Side-chain edits to a minibinder against a RidA family protein

The binder covers a surface of its target, a RidA family protein, that is made mostly of loops. These offer exposed backbone for hydrogen bonding, proline and aromatic rings for packing, and scattered charges.

Target sequence: MARRLGEPDHISAQGVELYTPPWCYHPTGTWSMMSKRGNTLYISGLRGIHPETSELVAIESNGRHDGPLRESPAYPRVLKAFQNMQMIIEAAGATLSDCLRLVVYTTDMAQYRPLVNEAQREIWGDVPFPPRSIVEVARLNQDDIVEVESTFAVPA

Starting design, 82 residues: NRKPTLADLKEDVKQLFNSLEFRLKSIKRHGDEETYQKAKKSIDEAREYAKTHTPEETLKKIQEVAAELHKYFMEIVEKAEQ

Folding the sequences together gives this model.
């Protein structure tokens, strides 16, 4: 089943289209999942949330992980944030090489930046990585650990 | 890293009910009246459930309703593609 953005929920006088497709997890407040103008798609900060249930991917440990990065209890949630981004861009007709900008927010740089890097390696594979900022913040909603904001070039 | 407090869980419940209302709007826009009424009934039942259950139990119920509404959506999409 190929996902599509569908018709925009709203189009402003200046051509800004807003989308919250039904197969995404949905907003909890005053935001849309993405906006598009011309050939540029701006995606809201995404977290490791199951689209089907709105449940955060579980983290089965409250301590640091000293083993392989992909075996960290937190890795599945970090990876899911990027998988949610990947699902959106595929529906929008973009590829990972079309990423114009990546901004990552984390609540613990030392613990989670390595997991972000590893999730990007898994998702991008051999595709060159986009420009990125990664910053540490005091708190994310629901005491989450990573949020991913991205901008993509897309077909008109 | 901190464990959620009762206040945190109550706030999560509010946010996730808002998310269910957004899902309902999407169903109304893209689906038929029968599907909309089924989805609305499930949300209303979850709100009644919340009155007599803990925030943790309510969050689980909301996740079940979200999955139900997601299923309705995927059925709507599949019909439109036929």
């Amino acid at each position: 089943m190929a996902r599509r953005l569908g018709e925009p929920d709203h189009i402003s006088a200046q051509g800004v289209e807003l989308y919250t497709p039904p197969w995404c997890y949905h907003p909890t407040g005053t935001w849309s999942m993405m906006s598009k103008r011309g050939n540029t798609l701006y995606i809201s900060g995404l977290r490791g949330i199951h689209p089907e249930t709105s449940e955060l991917v579980a983290i089965e440990s409250n301590g640091r992980h000293d083993g392989p990065l992909r075996e960290s209890p937190a890795y599945p949630r970090v990876l899911k944030a990027f998988q949610n981004m990947q699902m959106i861009i595929e529906a929008a007709g973009a590829t990972l090489s079309d990423c114009l900008r990546l901004v990552v927010y984390t609540t613990d740089m030392a613990q989670y930046r390595p997991l972000v890097n590893e999730a990007q390696r898994e998702i991008w594979g051999d595709v060159p990585f986009p420009p990125r900022s990664i910053v540490e913040v005091a708190r994310l909603n629901q005491d989450d650990i990573v949020e991913v904001e991205s901008t993509f070039a897309v077909p008109a | 890293n901190r464990k959620p407090t009762l206040a945190d869980l109550k706030e999560d419940v509010k946010q996730l009910f808002n998310s269910l209302e957004f899902r309902l709007k999407s169903i109304k826009r893209h689906g038929d009246e029968e599907t909309y009424q089924k989805a609305k009934k499930s949300i209303d039942e979850a709100r009644e459930y919340a009155k007599t259950h803990t925030p943790e139990e309510t969050l689980k119920k909301i996740q079940e309703v979200a999955a139900e509404l997601h299923k309705y959506f995927m059925e709507i999409v599949e019909k439109a593609e036929q």

The binder's helix 1 runs along target His26, Pro27 and Thr28, while helix 3 lies against target Pro22, Trp23 and the loop around Glu52. All structures and outcomes here are a model's predictions, plausible but not verified by measurement. Each trial edits the baseline, the best design so far, and is compared with it. Edited residues belong to the binder, and target residues are marked as such.

Trial 1. Asp8 to Glu, Asp12 to Trp and Arg23 to Met together rank far worse than the starting baseline. There, Asp8 forms a salt bridge with target Arg139, Asp12 rests on target Gln142, and Arg23 hydrogen-bonds to the target's Ser54 and Pro51 backbone. Methionine cannot donate those bonds, which may contribute, but the model finds no reliable placement for this variant.

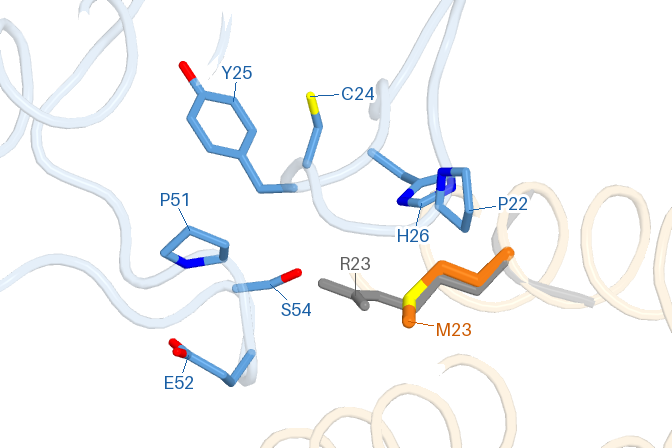
Arg23 to Met, overlaid on the baseline pose, with the old side chain gray, the new one orange and target residues including His26, Pro51 and Ser54 blue. In every panel, a dashed line is a polar contact in that particular model; a bond that most other predictions lack is treated as absent in the text.

Trial 2. With Asp12 to Ser, Ala67 to Glu and Val77 to Lys, the design is much less likely to bind, by the model. Ala67 shares a backbone hydrogen bond with target Glu52, and Val77 grazes target Met1. A glutamate so near target Glu52 could be repelled, although the new contacts are too uncertain to confirm this.

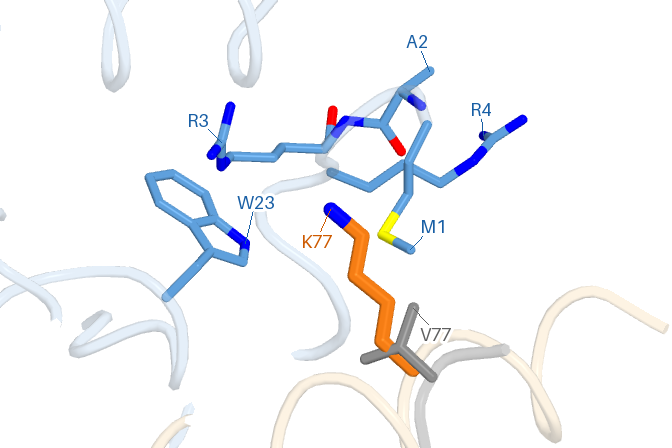
Val77 to Lys, overlaid on the baseline pose, with target Met1, Arg3 and Trp23.

Trial 3. Changing Arg2 to Lys, Phe22 to Asn and Gln63 to Phe makes the design rank worse. In the baseline, Arg2 pairs with target Asp143, Phe22 leans on target His26 and Pro27, and Gln63 meets target Glu55. Separate parts of the interface change at once, and without a dependable pose the loss cannot be traced to any of them.

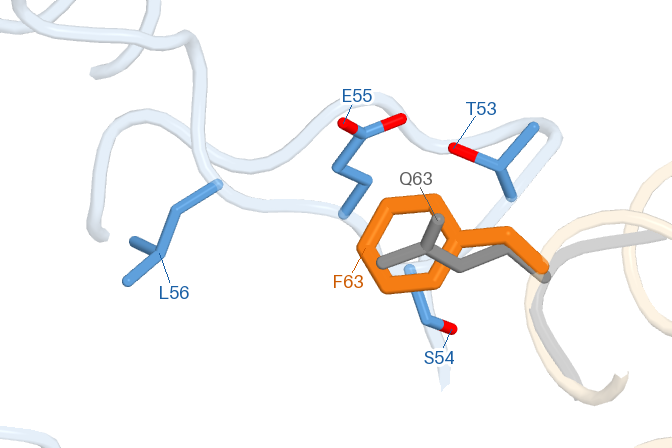
Gln63 to Phe, overlaid on the baseline pose, with target Thr53, Ser54 and Glu55.

Trial 4. A variant carrying Ser19 to Gln, Arg23 to His and Arg29 to Tyr ranks far worse. The original residues all make polar links: Ser19 to the target's His26 backbone, Arg23 to its Pro51 backbone and Ser54, and Arg29 to its Asp9. The new arrangement is unresolved, but histidine lacks arginine's reach and tyrosine lacks its charge.

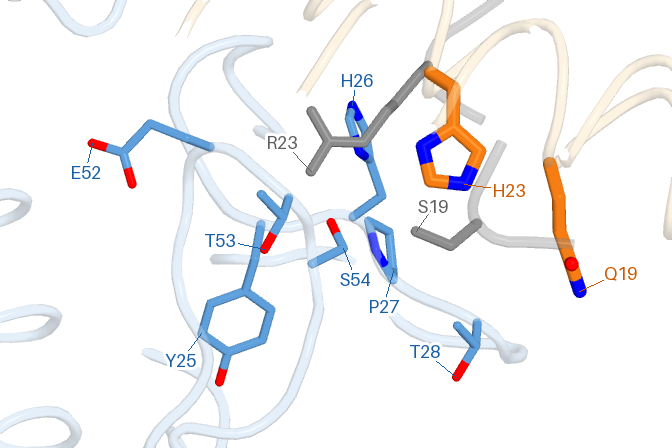
Arg23 to His and Ser19 to Gln, with target His26, Thr28 and Ser54.

Trial 5. Asn1 to Ile, Gln15 to His and Phe22 to Tyr leave the design far less likely to bind, by the model. Asn1 only brushes target Gln111 and Tyr112, whereas Gln15 lies on target Thr28 and hydrogen-bonds to target Asn141. Histidine may miss that bond, and tyrosine adds a hydroxyl to the ring beside target Pro27. No trustworthy pose is available to test either idea.

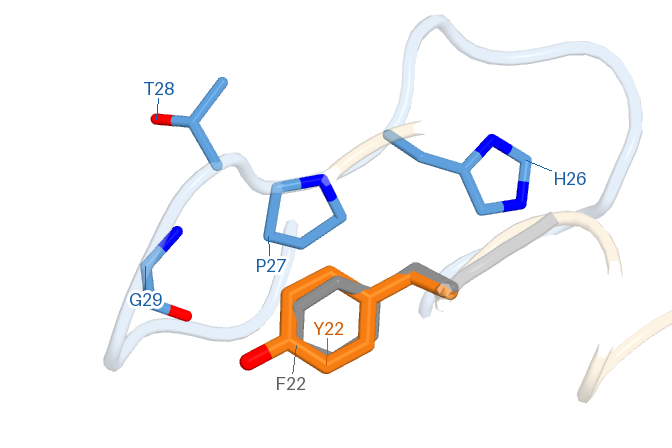
Phe22 to Tyr, overlaid on the baseline pose, with target His26, Pro27 and Thr28.

Trial 6. The pair Asp8 to Glu and Arg23 to Leu ranks far worse. Glutamate retains the charge facing target Arg139 but lengthens the side chain, while leucine cannot reproduce arginine's bonds to target Pro51 and Ser54. The placement is again uncertain. As in trial 1, both positions change together, so either could be responsible.

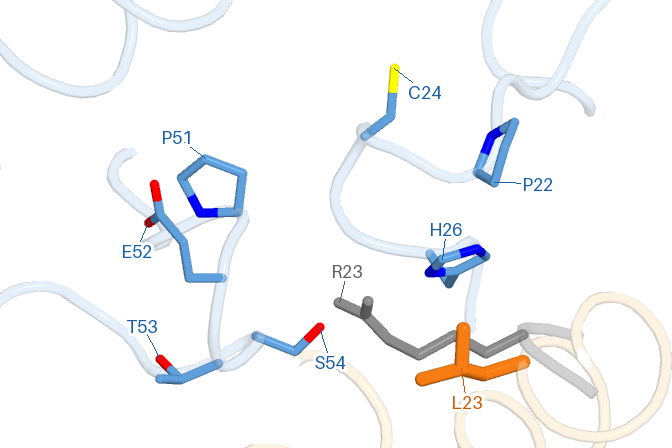
Arg23 to Leu, with target His26, Pro51 and Ser54.

Trial 7. After Asn1 to Val and Glu81 to His, the design ranks far worse. These positions lie at opposite ends of the binder chain, with Asn1 skimming target Gln111 and Tyr112, and Glu81 skimming target Met1 and Ala2. Such faint contacts do not explain the large drop or why the model cannot settle on a pose.

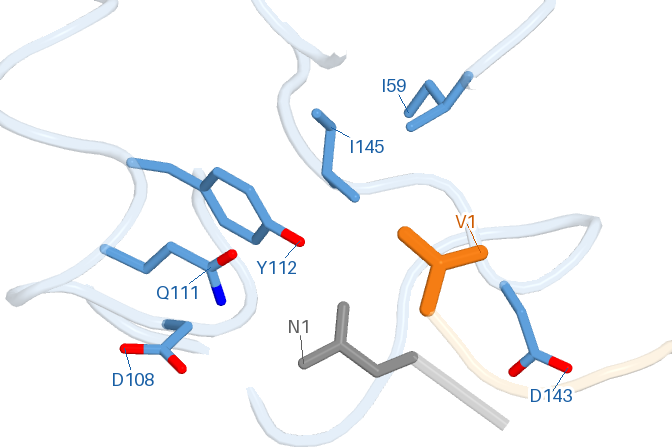
Asn1 to Val, with target Gln111, Tyr112 and Asp143.

Trial 8. Ser19 to Trp, Arg23 to Tyr and Val77 to Phe make binding much less likely, by the model. Ser19 sits close enough to bond with the backbone of target His26, so tryptophan may not fit, and tyrosine is a poor mimic of Arg23 beside target Pro51. Crowding remains an inference, since the variant has no reliable pose.

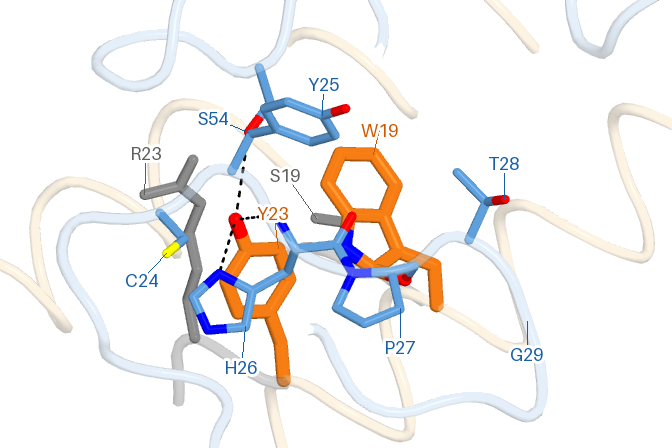
Arg23 to Tyr and Ser19 to Trp, with target His26, Thr28 and Ser54.

Trial 9. With Phe22 to Asn and Phe73 to Leu, the design ranks far better. Asn22 stays against target His26 and exchanges packing on target Pro27 for a hydrogen bond to its backbone. Leu73 maintains contact with target Pro22. Elsewhere, binder Ser19, Arg29 and Met74 gain packing against target Thr28, Asp9 and Trp23, respectively, suggesting that smaller side chains let the helices seat more closely. Neither edit is isolated, and Asn22 accompanies a loss in trial 3, so its companions appear to matter. Both edits enter the baseline.

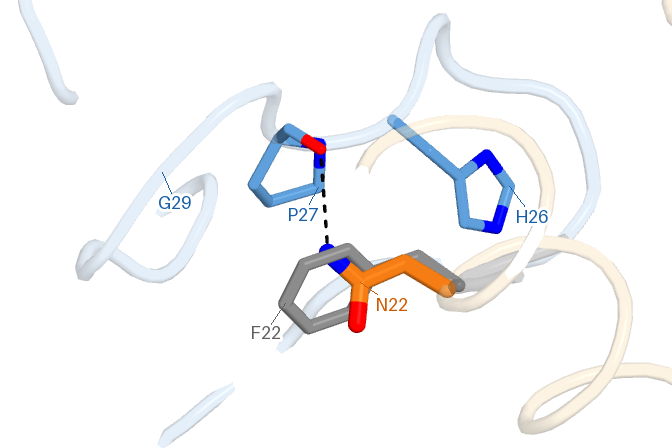
Phe22 to Asn, with target His26, Pro27 and Gly29.

Trial 10. Gln15 to Ser with Glu81 to Ile ranks far worse than the new baseline. Ser15 still touches target Thr28, and Ile81 keeps contact with target Met1, but the hydrogen bond to target Asn141 disappears. Serine is probably too short to span the gap. New packing between binder Asp12 and target Gln142 evidently does not compensate.

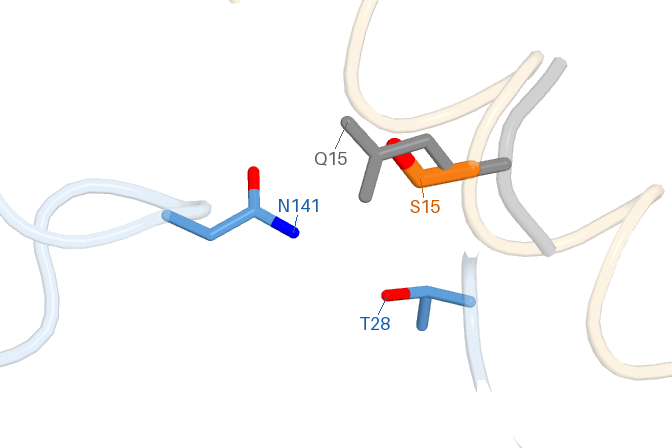
Gln15 to Ser, with target Thr28 and Asn141.

Trial 11. The combination of Asn22 to Leu, Arg29 to His and Ala67 to Asn is far less likely to bind, by the model. Leucine's side chain cannot hydrogen-bond to target Pro27, and a mostly neutral histidine is a weak substitute in the salt bridge with target Asp9. Asn67 adds bulk beside target Glu52. Any of these could matter, as the variant's position is uncertain.

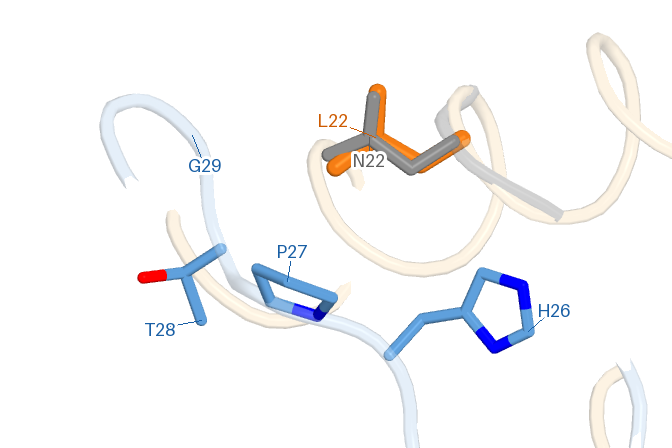
Asn22 to Leu, with target His26, Pro27 and Thr28.

Trial 12. Ser19 to Ala, Gln63 to His and His70 to Phe give a design that ranks better. Ala19 gives up a bond to the backbone of target His26 but stays against target Thr28. His63 remains on target Glu55 and adds a bond to the target's Thr53 backbone. Phe70 covers target Trp23, Pro51 and Glu52 as histidine does, and its less polar ring may suit the tryptophan and proline better. Binder Arg23 also trades its bond with target Ser54 for bonds to the backbone of target Cys24 and Glu52. All three edits are carried forward, their separate contributions unknown.

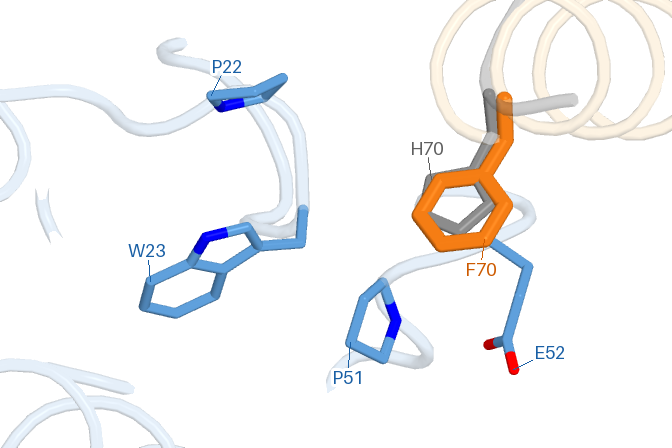
His70 to Phe, with target Trp23, Pro51 and Glu52.

Trial 13. Editing Arg29 to Lys and Met74 to Trp makes the design rank far worse. Lysine preserves the charge that pairs with target Asp9, but has a shorter reach and different bonding geometry. Flexible Met74 fits against target Pro22 and Trp23, where a rigid indole might be too large. The model places the variant too doubtfully to distinguish these explanations.

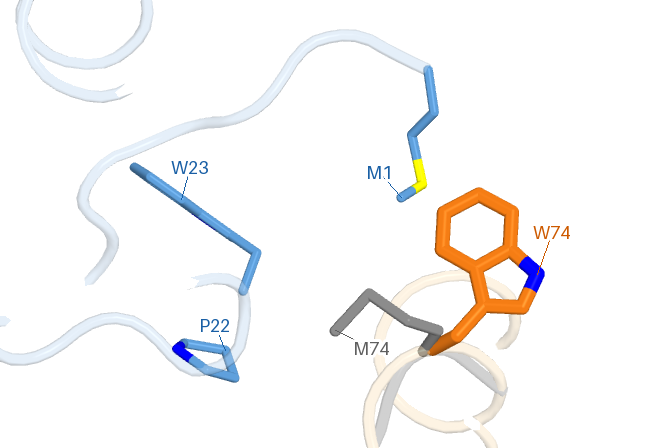
Met74 to Trp, overlaid on the baseline pose, with target Met1, Pro22 and Trp23.

Trial 14. With Arg2 to Thr, Arg29 to Asn and Glu78 to Gln, binding is less likely, by the model. Gln78 still meets target Met1, but Thr2 and Asn29 make no lasting contact, so the salt bridges to target Asp143 and Asp9 vanish. Binder Ser26 also loses its bond to target His26. Long, positive side chains seem useful for reaching these acidic groups.

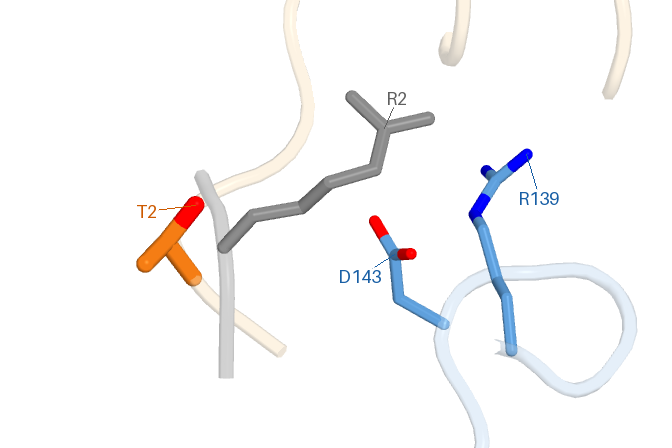
Arg2 to Thr, with target Arg139 and Asp143.

Trial 15. Asp12 to Asn, Gln15 to Asp and Arg23 to Val together rank far worse. Asn12 settles against target Gln142, but Asp15 lacks the bond to target Asn141. Val23 still touches target His26 while forfeiting arginine's bonds to the backbone of target Cys24, Pro51 and Glu52. Packing survives at both positions, which points to the missing hydrogen bonds as a likely cost.

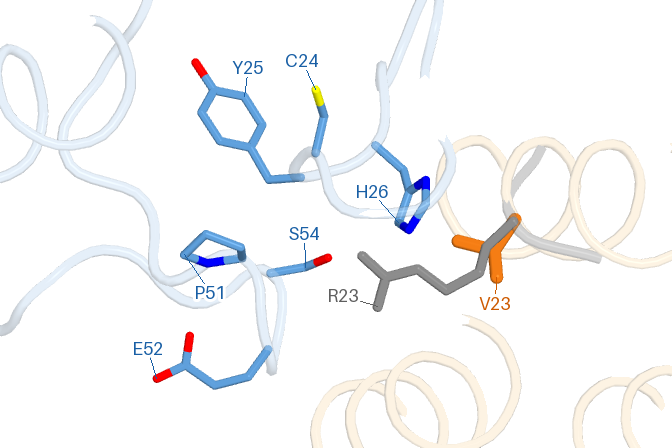
Arg23 to Val, with target Cys24, His26, Pro51 and Glu52.

Trial 16. A design with Asn1 to Thr, Phe70 to Tyr and Leu73 to Lys is much less likely to bind, by the model. Thr1 loses the baseline's hydrogen bond to target Tyr112. Tyr70 and Lys73 keep the same partners, but bring a hydroxyl and a charge to the largely nonpolar patch at target Pro22 and Trp23, where shedding water may be costly. Binder Asn18 and Ser26 also lose their bonds to target Thr28 and His26.

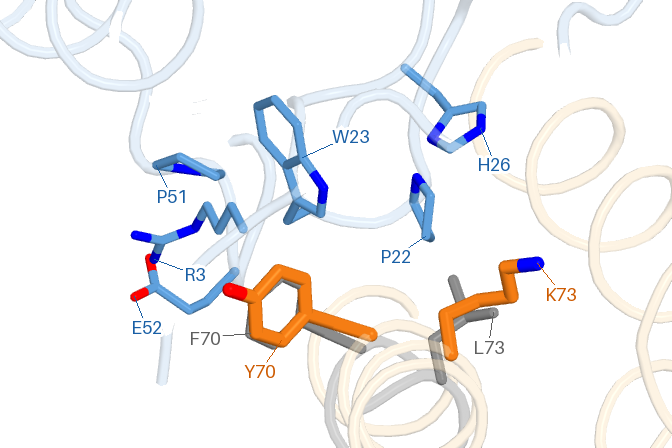
Phe70 to Tyr and Leu73 to Lys, with target Pro22, Trp23 and Pro51.

Trial 17. Phe70 to His, combined with Val77 to Trp, ranks far worse. His70 loses touch with target Pro51, while Trp77 keeps target Pro22 and extends to target Gly6. Binder Met74 leaves target Pro22, and binder Arg23 loses its bond to target Cys24. This fits a preference for phenylalanine at position 70, although the bulky tryptophan could equally disturb the fit.

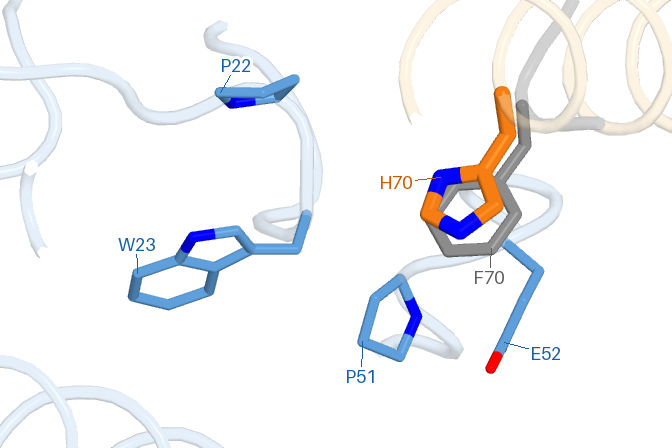
Phe70 to His, with target Trp23, Pro51 and Glu52.

Trial 18. Asp8 to Trp, Gln15 to Ser and Asn22 to Tyr make binding far less likely, by the model. Trp8 lies against target Arg139 and Asp143 without a salt bridge, and Ser15 again misses target Asn141. Tyr22 bonds to target Thr20 in place of the target's Pro27 backbone. The added aromatic packing apparently fails to repay the polar links lost.

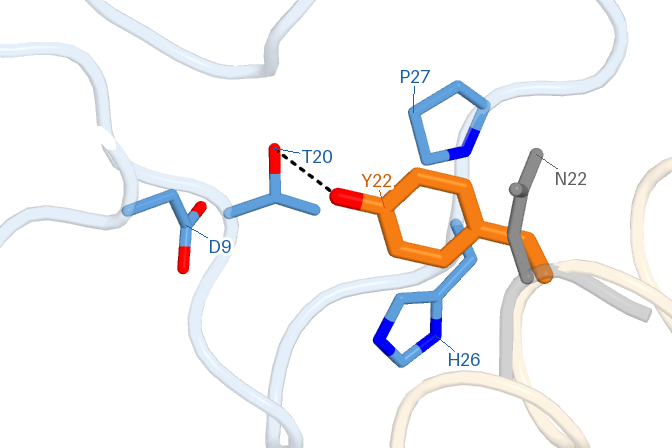
Asn22 to Tyr, with target Thr20, His26 and Pro27.

Trial 19. The variant with Leu16 to Lys, Ala19 to Ser and Glu78 to Tyr ranks far worse. Lys16 gains a salt bridge with target Glu55 and Ser19 bonds to target His26 and Ser54, while Tyr78 leaves target Met1. However, binder Arg23, His63 and Ala67 lose their bonds to the backbone of target Cys24, Thr53 and Glu52, respectively. The new polar contacts may come at the expense of a better existing network.

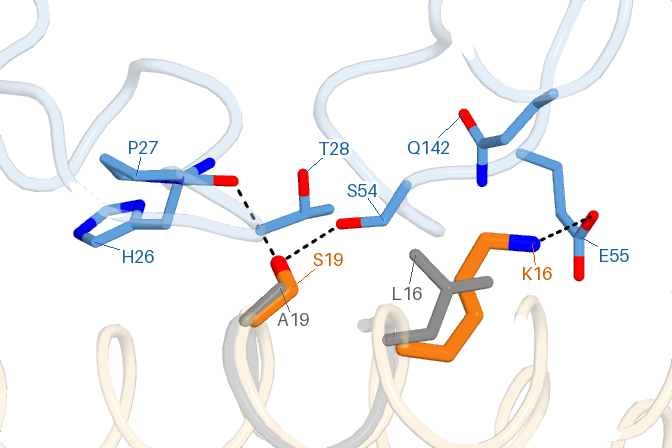
Ala19 to Ser and Leu16 to Lys, with target His26, Ser54 and Glu55.

The best design overall is that of trial 12, which carries Ser19 to Ala, Phe22 to Asn, Gln63 to His, His70 to Phe and Phe73 to Leu. It ranks far better than the start, and its interface is predicted with confidence.

Final design: NRKPTLADLKEDVKQLFNALENRLKSIKRHGDEETYQKAKKSIDEAREYAKTHTPEETLKKIHEVAAELFKYLMEIVEKAEQ

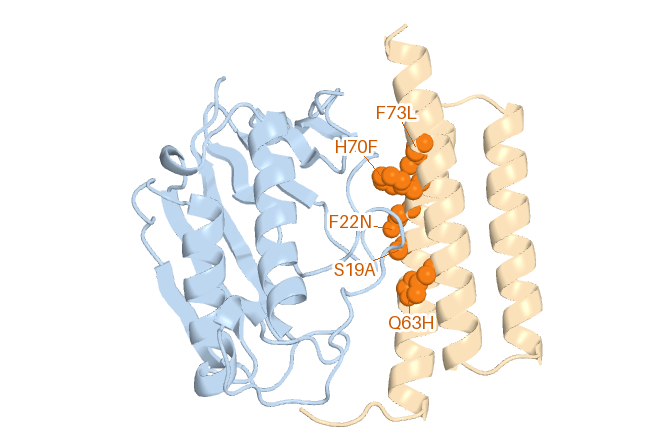
The final complex, with the target pale blue, the binder pale orange and side chains that differ from the start as orange spheres.

Against this target, the predictions favor a binder that hydrogen-bonds to exposed loop backbone. Arg23 bridges target Cys24, Pro51 and Glu52, while Asn18, Asn22 and His63 engage target Thr28, Pro27 and Thr53. Gln15 has the length to reach target Asn141, and small alanines occupy binder positions 19 and 67. Around this center, binder Arg2, Asp8 and Arg29 supply charges complementary to target Asp143, Arg139 and Asp9. Over target Pro22 and Trp23, the favored surface is nonpolar, formed by Phe70, Leu73, Met74 and Val77.

Because every trial combines edits, preferences at single positions remain inferences. Within that limit, the predictions argue against replacing Arg23, shortening Gln15, removing the salt bridges, adding polarity at binder positions 70 and 73, or placing tryptophan at 19, 74 or 77. They favor side chains that fit the nonpolar patch while leaving the backbone hydrogen bonds intact.